# Fitting a minibinder to the phosphatase SixA

The starting design is a helical minibinder of 80 residues, set against the bacterial phosphohistidine phosphatase SixA. Every structure and outcome here is a computed prediction, not a laboratory measurement.

Target sequence: MKLLLVRHAIAEDTETFNAAGGGSDALRPLTEAGRKKMRKGANRLRTQLSGIDLLASSPLLRARETADIIARAFGEVPVVERTELDYHAPVEVALGWLEQLPGSGTVLVVGHQPHLGLLAGLLLTGAARPLIAFRKGGAALLEFPDRISAGEGVLHWVLTASQLRSLKQD

Starting design: SKEEEYKFTSDLIYVAVTTAFPDISSKDLESYVKEFTDEAGGKIPEDEKKLYSLLKKYSKKYGLNDDEKIEAAFKEVLDP

Co-folded model of the target and the binder:
């Protein structure tokens, strides 16, 4: 099975959001530029995947907005929010959820740093070390021979948001 | 817990240092991360000036004298 790890796109600056009386950090949205760049990257990502069988997001708005952009690019794929993908959750809890998924198809998850880097370390090496330095809107493709399991992942690629936008058009 | 907070802090510093200085040796990286995290008391300093002073101190100790690189890398990692 295939697993894509995606870091949420460019969000509003924390200090600016707070100064404007923006409320909870969980409500801090993507910037307009972040949304535009993510739409282009998501459209180009379609050339790398046959489809998405499960699209999951952290419940934080910036992650959900990123997932919604990807969902539209892939033909309105339903988005599921998972608290296990919130950066406050231990990566072992995120792994526990991923291990419950079927051993076939394509799963895409939208999350945060350093949580995604730690999760990638756990999946690729069996140790929760921050292995991949994801940039905002960047992605990594992992493959598993069967169900997702710690240390069993094979890394196919890691791409920045800029590199995703540079992929061939369909 | 204190152990969870230490690990979170250690992991943040690990990502920031490897982002800023990708050619750092594994030995120096492990020492940098441990010494920073221990001196910081197992959590990210609340005072921004103290935080960057500490990052600069350990970057200099390991011959990694690019203050703008480590600051930029830490800001990137700190924005979950």
């Amino acid at each position: 099975m295939k697993l894509l790890l995606v870091r949420h796109a460019i969000a509003e600056d924390t200090e600016t959001f707070n100064a404007a009386g923006g409320g909870s950090d969980a409500l801090r949205p993507l910037t307009e530029a972040g949304r535009k760049k993510m739409r282009k990257g998501a459209n180009r990502l379609r050339t790398q995947l046959s489809g998405i069988d499960l699209l999951a997001s952290s419940p934080l708005l910036r992650a959900r907005e990123t997932a919604d952009i990807i969902a539209r690019a892939f033909g309105e794929v339903p988005v599921v929010e998972r608290t296990e993908l919130d950066y406050h959750a231990p990566v072992e809890v995120a792994l526990g959820w991923l291990e419950q998924l079927p051993g076939s198809g394509t799963v895409l998850v939208v999350g945060h740093q350093p949580h995604l880097g730690l999760l990638a370390g756990l999946l690729l090496t069996g140790a929760a070390r921050p292995l991949i330095a994801f940039r905002k809107g960047g992605a990594a493709l992992l493959e598993f021979p069967d169900r997702i399991s710690a240390g069993e992942g094979v890394l196919h690629w890691v791409l920045t948001a800029s590199q995703l936008r540079s992929l061939k058009q369909d | 817990s204190k152990e969870e907070e230490y690990k979170f802090t250690s992991d943040l510093i690990y990502v920031a240092v490897t982002t800023a200085f990708p050619d750092i040796s594994s030995k120096d990286l492990e020492s940098y991360v441990k010494e920073f995290t221990d001196e910081a008391g197992g959590k990210i300093p609340e005072d921004e000036k103290k935080l960057y002073s500490l990052l600069k101190k350990y970057s200099k100790k390991y011959g990694l004298n690019d203050d703008e690189k480590i600051e930029a890398a830490f800001k990137e990692v700190l924005d979950p």

The binder sits on two patches. From helix 1, D11 rests on target P130, L12 on target P114, and V15 on target P130 and A133. In helix 4, E76 meets target R7 through a salt bridge and a backbone hydrogen bond.

In the binder's tail, D79 pairs with target R28 and K136 while its backbone bonds to R7. The last residue, P80, lies against target Y87 and makes backbone hydrogen bonds to target H8, R62 and H112.

Each round makes substitutions in the parent sequence, meaning the best binder design so far.

## Round 1

Problem: Do E76->Q and P80->S together affect predicted binding?

Solution: They seem to: it weakens sharply. Glutamine removes the charge facing target R7, and serine replaces the ring beside target Y87. The variant has no reliable placement on SixA, so its new contacts are unknown.

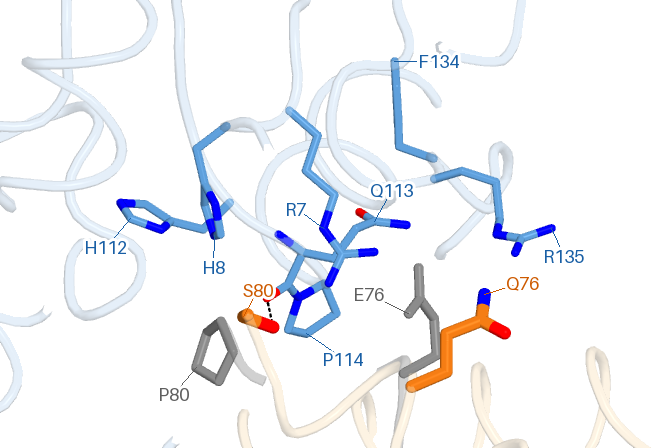
E76->Q and P80->S near target R7, H8 and H112, with old side chains gray, new ones orange and target residues blue. Throughout, dashed lines are the polar contacts of just the one model drawn; the text follows the consensus of the predictions, so the two can differ.

## Round 2

Problem: Is the variant with L12->I and P80->E predicted to outperform the parent sequence?

Solution: No, it underperforms, and its position is uncertain. Isoleucine changes the branching next to target P114, while glutamate puts a flexible acid where proline meets target Y87. Either could be responsible.

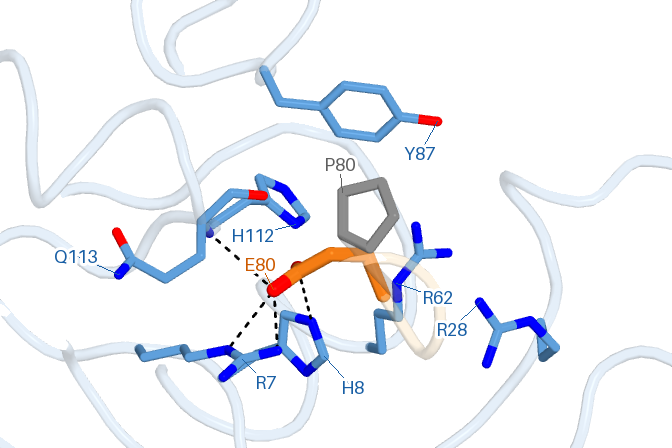
P80->E among target H8, R62, Y87 and H112.

## Round 3

Problem: Would E76->Q alone hurt the binder's modelled grip?

Solution: Yes, it would weaken it, leaving no dependable pose. Glutamine is about the size of glutamate but cannot form a salt bridge with target R7, so charge probably matters. The loss is smaller than in round 1, suggesting that P80->S adds harm there.

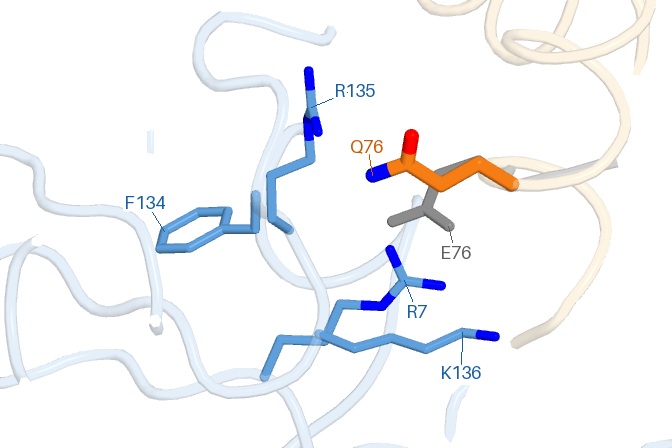
E76->Q beside target R7, R135 and K136.

## Round 4

Problem: How does E76->R with D79->S compare with the parent sequence in predicted affinity?

Solution: It falls far short and cannot be placed with confidence. Arginine brings a like charge toward target R7, and serine gives up the acid paired with target R28 and K136. This basic patch plausibly needs a negative partner.

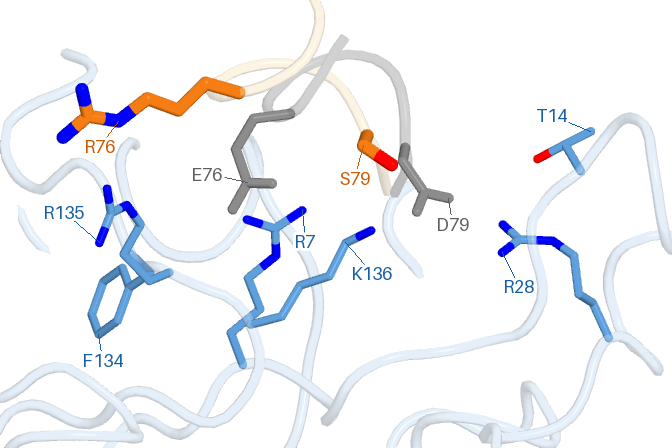
E76->R and D79->S with target R7, R28 and K136.

## Round 5

Problem: Do F8->E and E76->D change how well the binder is expected to bind?

Solution: They don't appear to, and the parent sequence stays. Aspartate is shorter than glutamate, yet keeps both the salt bridge and the backbone bond to target R7. Binder position 8, in helix 1, has no lasting target contact before or after.

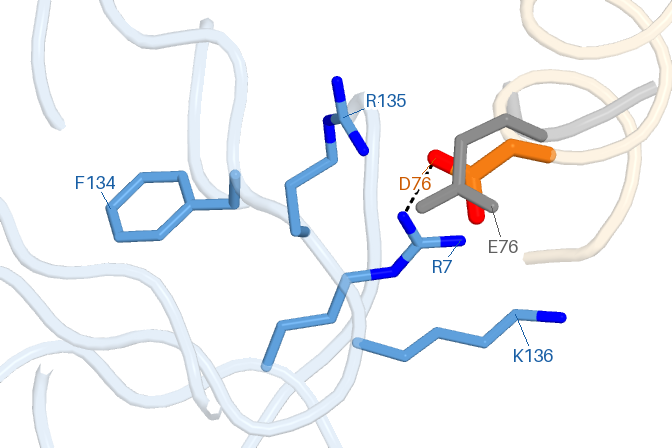
E76->D near target R7 and K136.

## Round 6

Problem: Does the variant with Y14->E and V15->Y beat the parent sequence in computed binding?

Solution: No, it does worse, with no trustworthy pose. Binder Y14 has no steady contact to lose, whereas V15 sits against target P130 and A133. Tyrosine may be too bulky there, although the new acid could also unsettle helix 1.

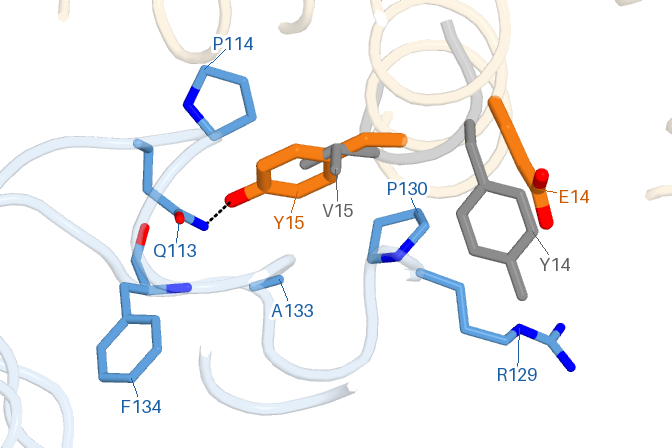
Y14->E and V15->Y near target P114, P130 and A133.

## Round 7

Problem: Would E76->G loosen the predicted hold on SixA?

Solution: Yes, it would, and the binder's placement becomes unclear. Glycine has no side chain to offer target R7 and tends to destabilize helices. The result again fits a need for an acid here.

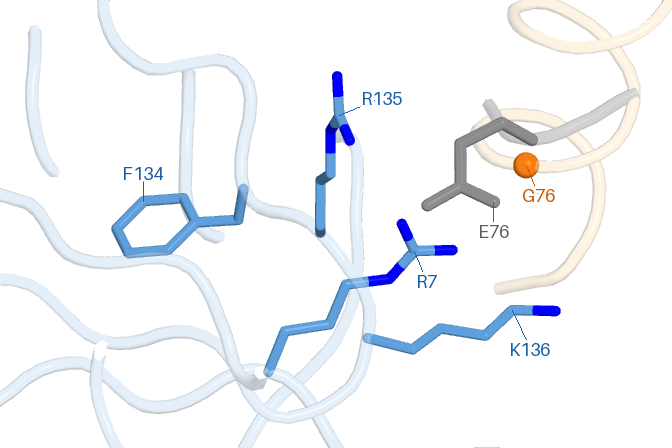
E76->G beside target R7 and F134.

## Round 8

Problem: How does K7->L with F74->K compare with the parent sequence in modelled affinity?

Solution: It outperforms the parent, and both substitutions carry forward. Neither old residue touches the target steadily. Nor does the new leucine in helix 1, and the lysine in helix 4 only grazes target E15.

The whole binder shifts, however. Its F8 gains target Y87, V15 gains target Q113, and D11 moves from target P130 to P114. Its E76 loses the backbone bond to target R7 but keeps the salt bridge. The benefit may come from this reseating.

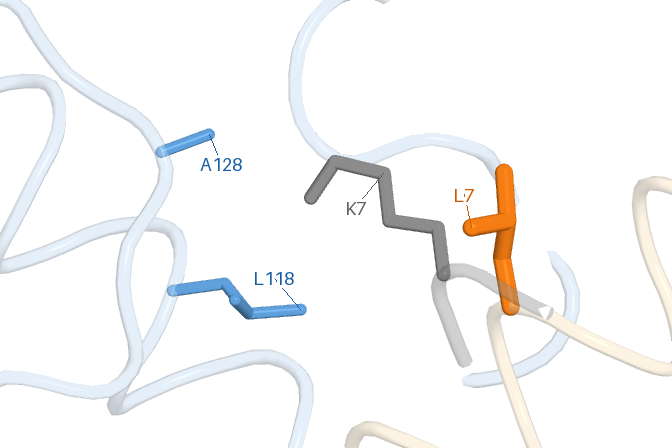
K7->L with target L118 and A128.

## Round 9

Problem: Does V15->L affect predicted binding?

Solution: It seems to: binding weakens. Valine lies against target Q113 and P114, while the longer leucine keeps Q113 but trades P114 for A133. Losing the nonpolar contact with that proline ring may be the cost.

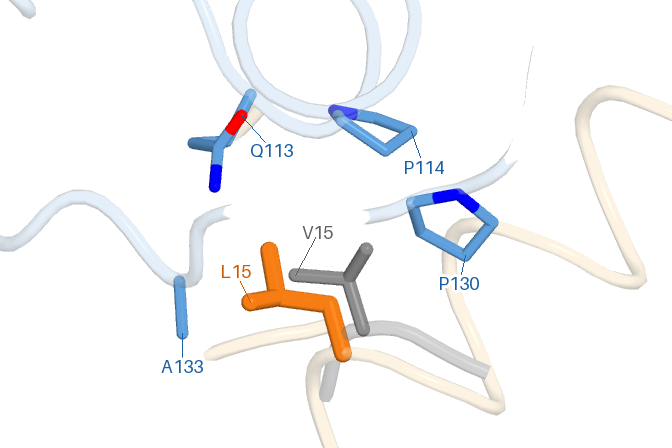
V15->L among target Q113, P114, P130 and A133.

## Round 10

Problem: Is the variant with E48->D and P80->L expected to outperform the parent sequence?

Solution: No, it underperforms. In helix 3, the shorter acid stops packing against target E15 but stays near its like charge. Leucine preserves the contacts of binder P80, yet D11 slips off target P114 and D79 loses its packing against target K136. These scattered losses cannot be assigned to either substitution alone.

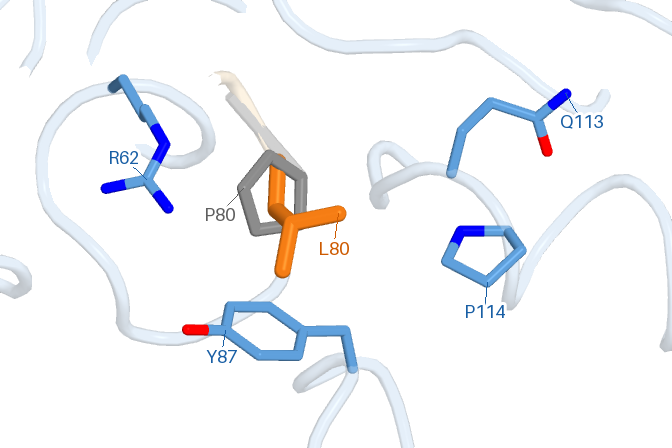
P80->L beside target R62 and Y87.

## Round 11

Problem: Would L7->K hurt the binder's computed grip?

Solution: No, it would improve it, and this becomes the parent sequence. Leucine makes no steady contact, while the restored lysine brushes target L118 and A128. Such faint contacts explain little, though lysine may better suit an exposed site. Only F74->K now separates the parent from the start, so the gain so far belongs to it.

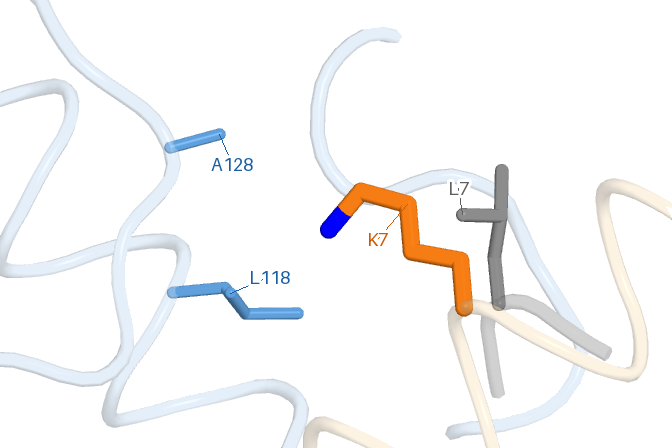
L7->K near target L118 and A128.

## Round 12

Problem: Where does K7->P with D11->S stand against the parent sequence in predicted affinity?

Solution: It falls short. Proline loses the light touch on target L118 and A128. Serine keeps aspartate's contacts with target P114 and L118 and adds P130, but binder V15 comes away from target Q113 and P114. Proline lacks the backbone hydrogen that a helix uses, so it may distort helix 1, although its effect is not isolated.

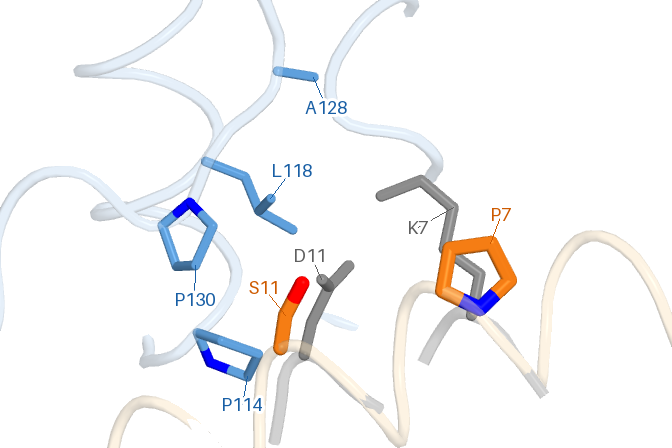
K7->P and D11->S with target P114, L118, A128 and P130.

## Round 13

Problem: Does V15->L affect modelled binding in the current parent sequence?

Solution: It doesn't appear to, and valine stays. Leucine exchanges target Q113 for A133 while holding P114 and P130, and binder D11 moves from target P114 to P130. Unlike in round 9, leucine still reaches target P114, which may explain why it is tolerated.

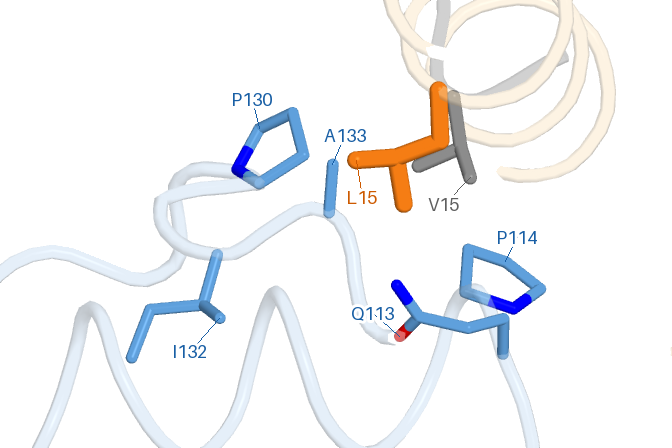
V15->L among target Q113, P114, P130 and A133.

## Round 14

Problem: Does the variant with Y14->F and P80->S surpass the parent sequence in predicted binding?

Solution: No, it does far worse. Binder Y14 by now rests on target P130, as does its replacement. Serine keeps target R62, Y87 and H112 but loses the backbone bond to H8. That loss may outweigh a new hydrogen bond from binder K7 to the backbone of target A128, though removing tyrosine's hydroxyl could also contribute.

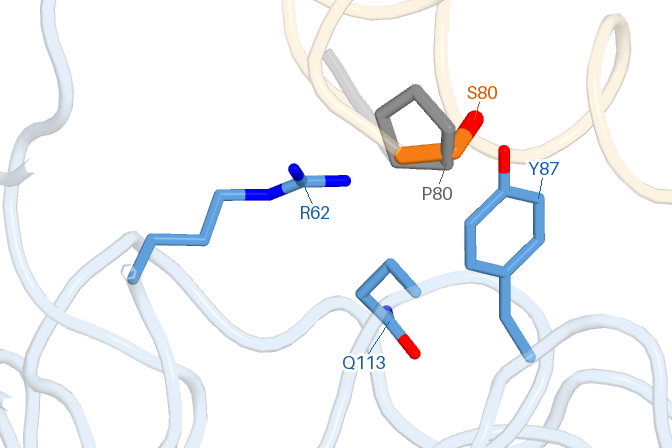
P80->S near target R62, Y87 and Q113.

## Round 15

Problem: Would E48->V with K74->R hurt the expected grip?

Solution: Yes, it would weaken it greatly, leaving no reliable pose. Binder E48 lies against target E15 despite their like charges, and K74 has no steady contact in this parent. Removing a repulsion ought to help, so charge does not explain the result. Valine, which helices favor less, or the larger arginine may disturb the fold.

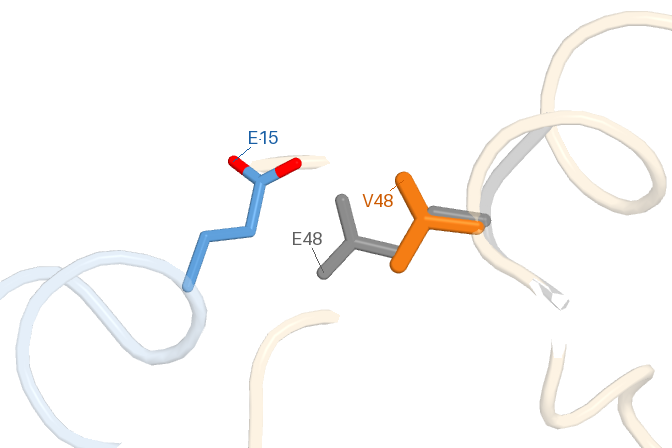
E48->V beside target E15, with the variant laid onto the parent's pose.

## Round 16

Problem: How does K75->Y with P80->N compare with the parent sequence in computed affinity?

Solution: It falls far short. In helix 4, tyrosine loses lysine's faint contact with target D13, while asparagine retains the backbone bonds of binder P80 and its contact with target Y87. The contacts hardly explain so large a drop. Proline's rigidity may matter, as may lysine's charge.

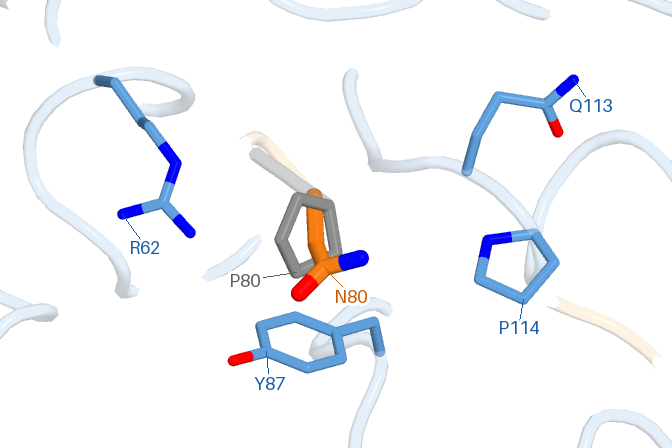
P80->N with target R62, Y87 and P114.

## Round 17

Problem: Do Y14->H and T18->V affect predicted binding?

Solution: They seem to: binding improves, and both are kept. Histidine holds tyrosine's contact with target P130 using a smaller ring. A turn along helix 1, valine just reaches target A133, where threonine has no steady contact. A better fit to this nonpolar patch is plausible, but neither substitution is tested alone.

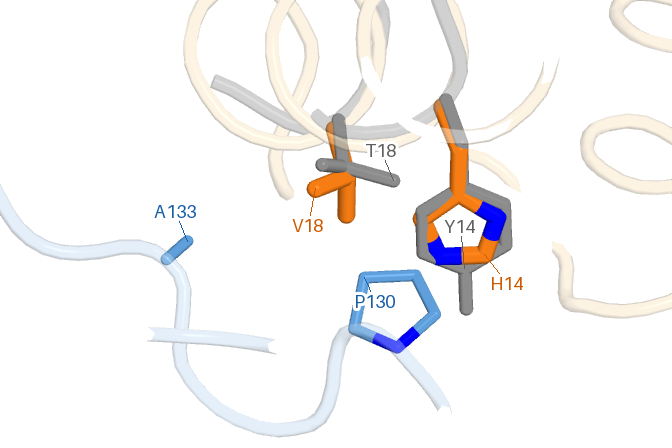
Y14->H and T18->V beside target P130 and A133.

## What SixA wants from a binder

The best design comes from round 17 and carries Y14->H, T18->V and F74->K. It is predicted to bind far better than the start, with a confidently modelled interface.

Final design: SKEEEYKFTSDLIHVAVVTAFPDISSKDLESYVKEFTDEAGGKIPEDEKKLYSLLKKYSKKYGLNDDEKIEAAKKEVLDP

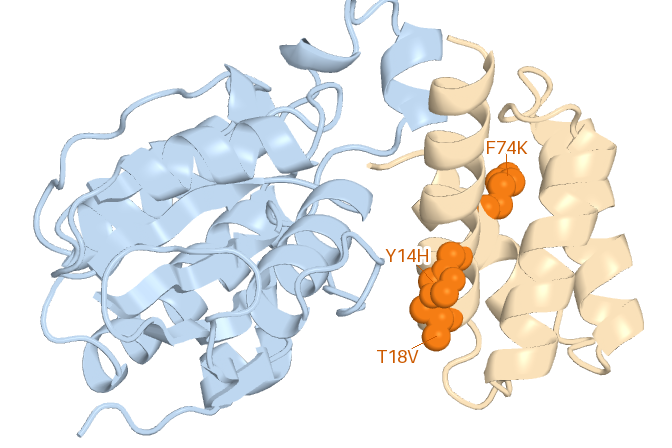
The final complex, with the target pale blue, the binder pale orange and side chains that differ from the start as orange spheres.

The predictions favor an acidic end of the binder facing SixA's basic patch. Position 76 needs a carboxylate for target R7, apparently from either glutamate or aspartate, and D79 pairs with target R28, R62 and K136. Proline is favored at position 80, against target Y87. Its backbone bonds to target H8, R62 and H112 suggest that the chain's terminal carboxylate stands in for phosphate. Nearby, binder K74 forms a salt bridge with target E15 in the final design, and the backbone of L78 bonds to target T14.

Along helix 1, the predictions favor close packing around the target's prolines. Binder F8, D11, L12 and a compact V15 gather on target P114, H14 and V15 cover target P130, and T19 meets target R135.

They argue against a neutral or positive residue at binder position 76, and show no gain from enlarging V15. They also discourage replacing D79 or P80, putting proline in helix 1, and combining E48->V with K74->R, although these warnings all rest on paired substitutions.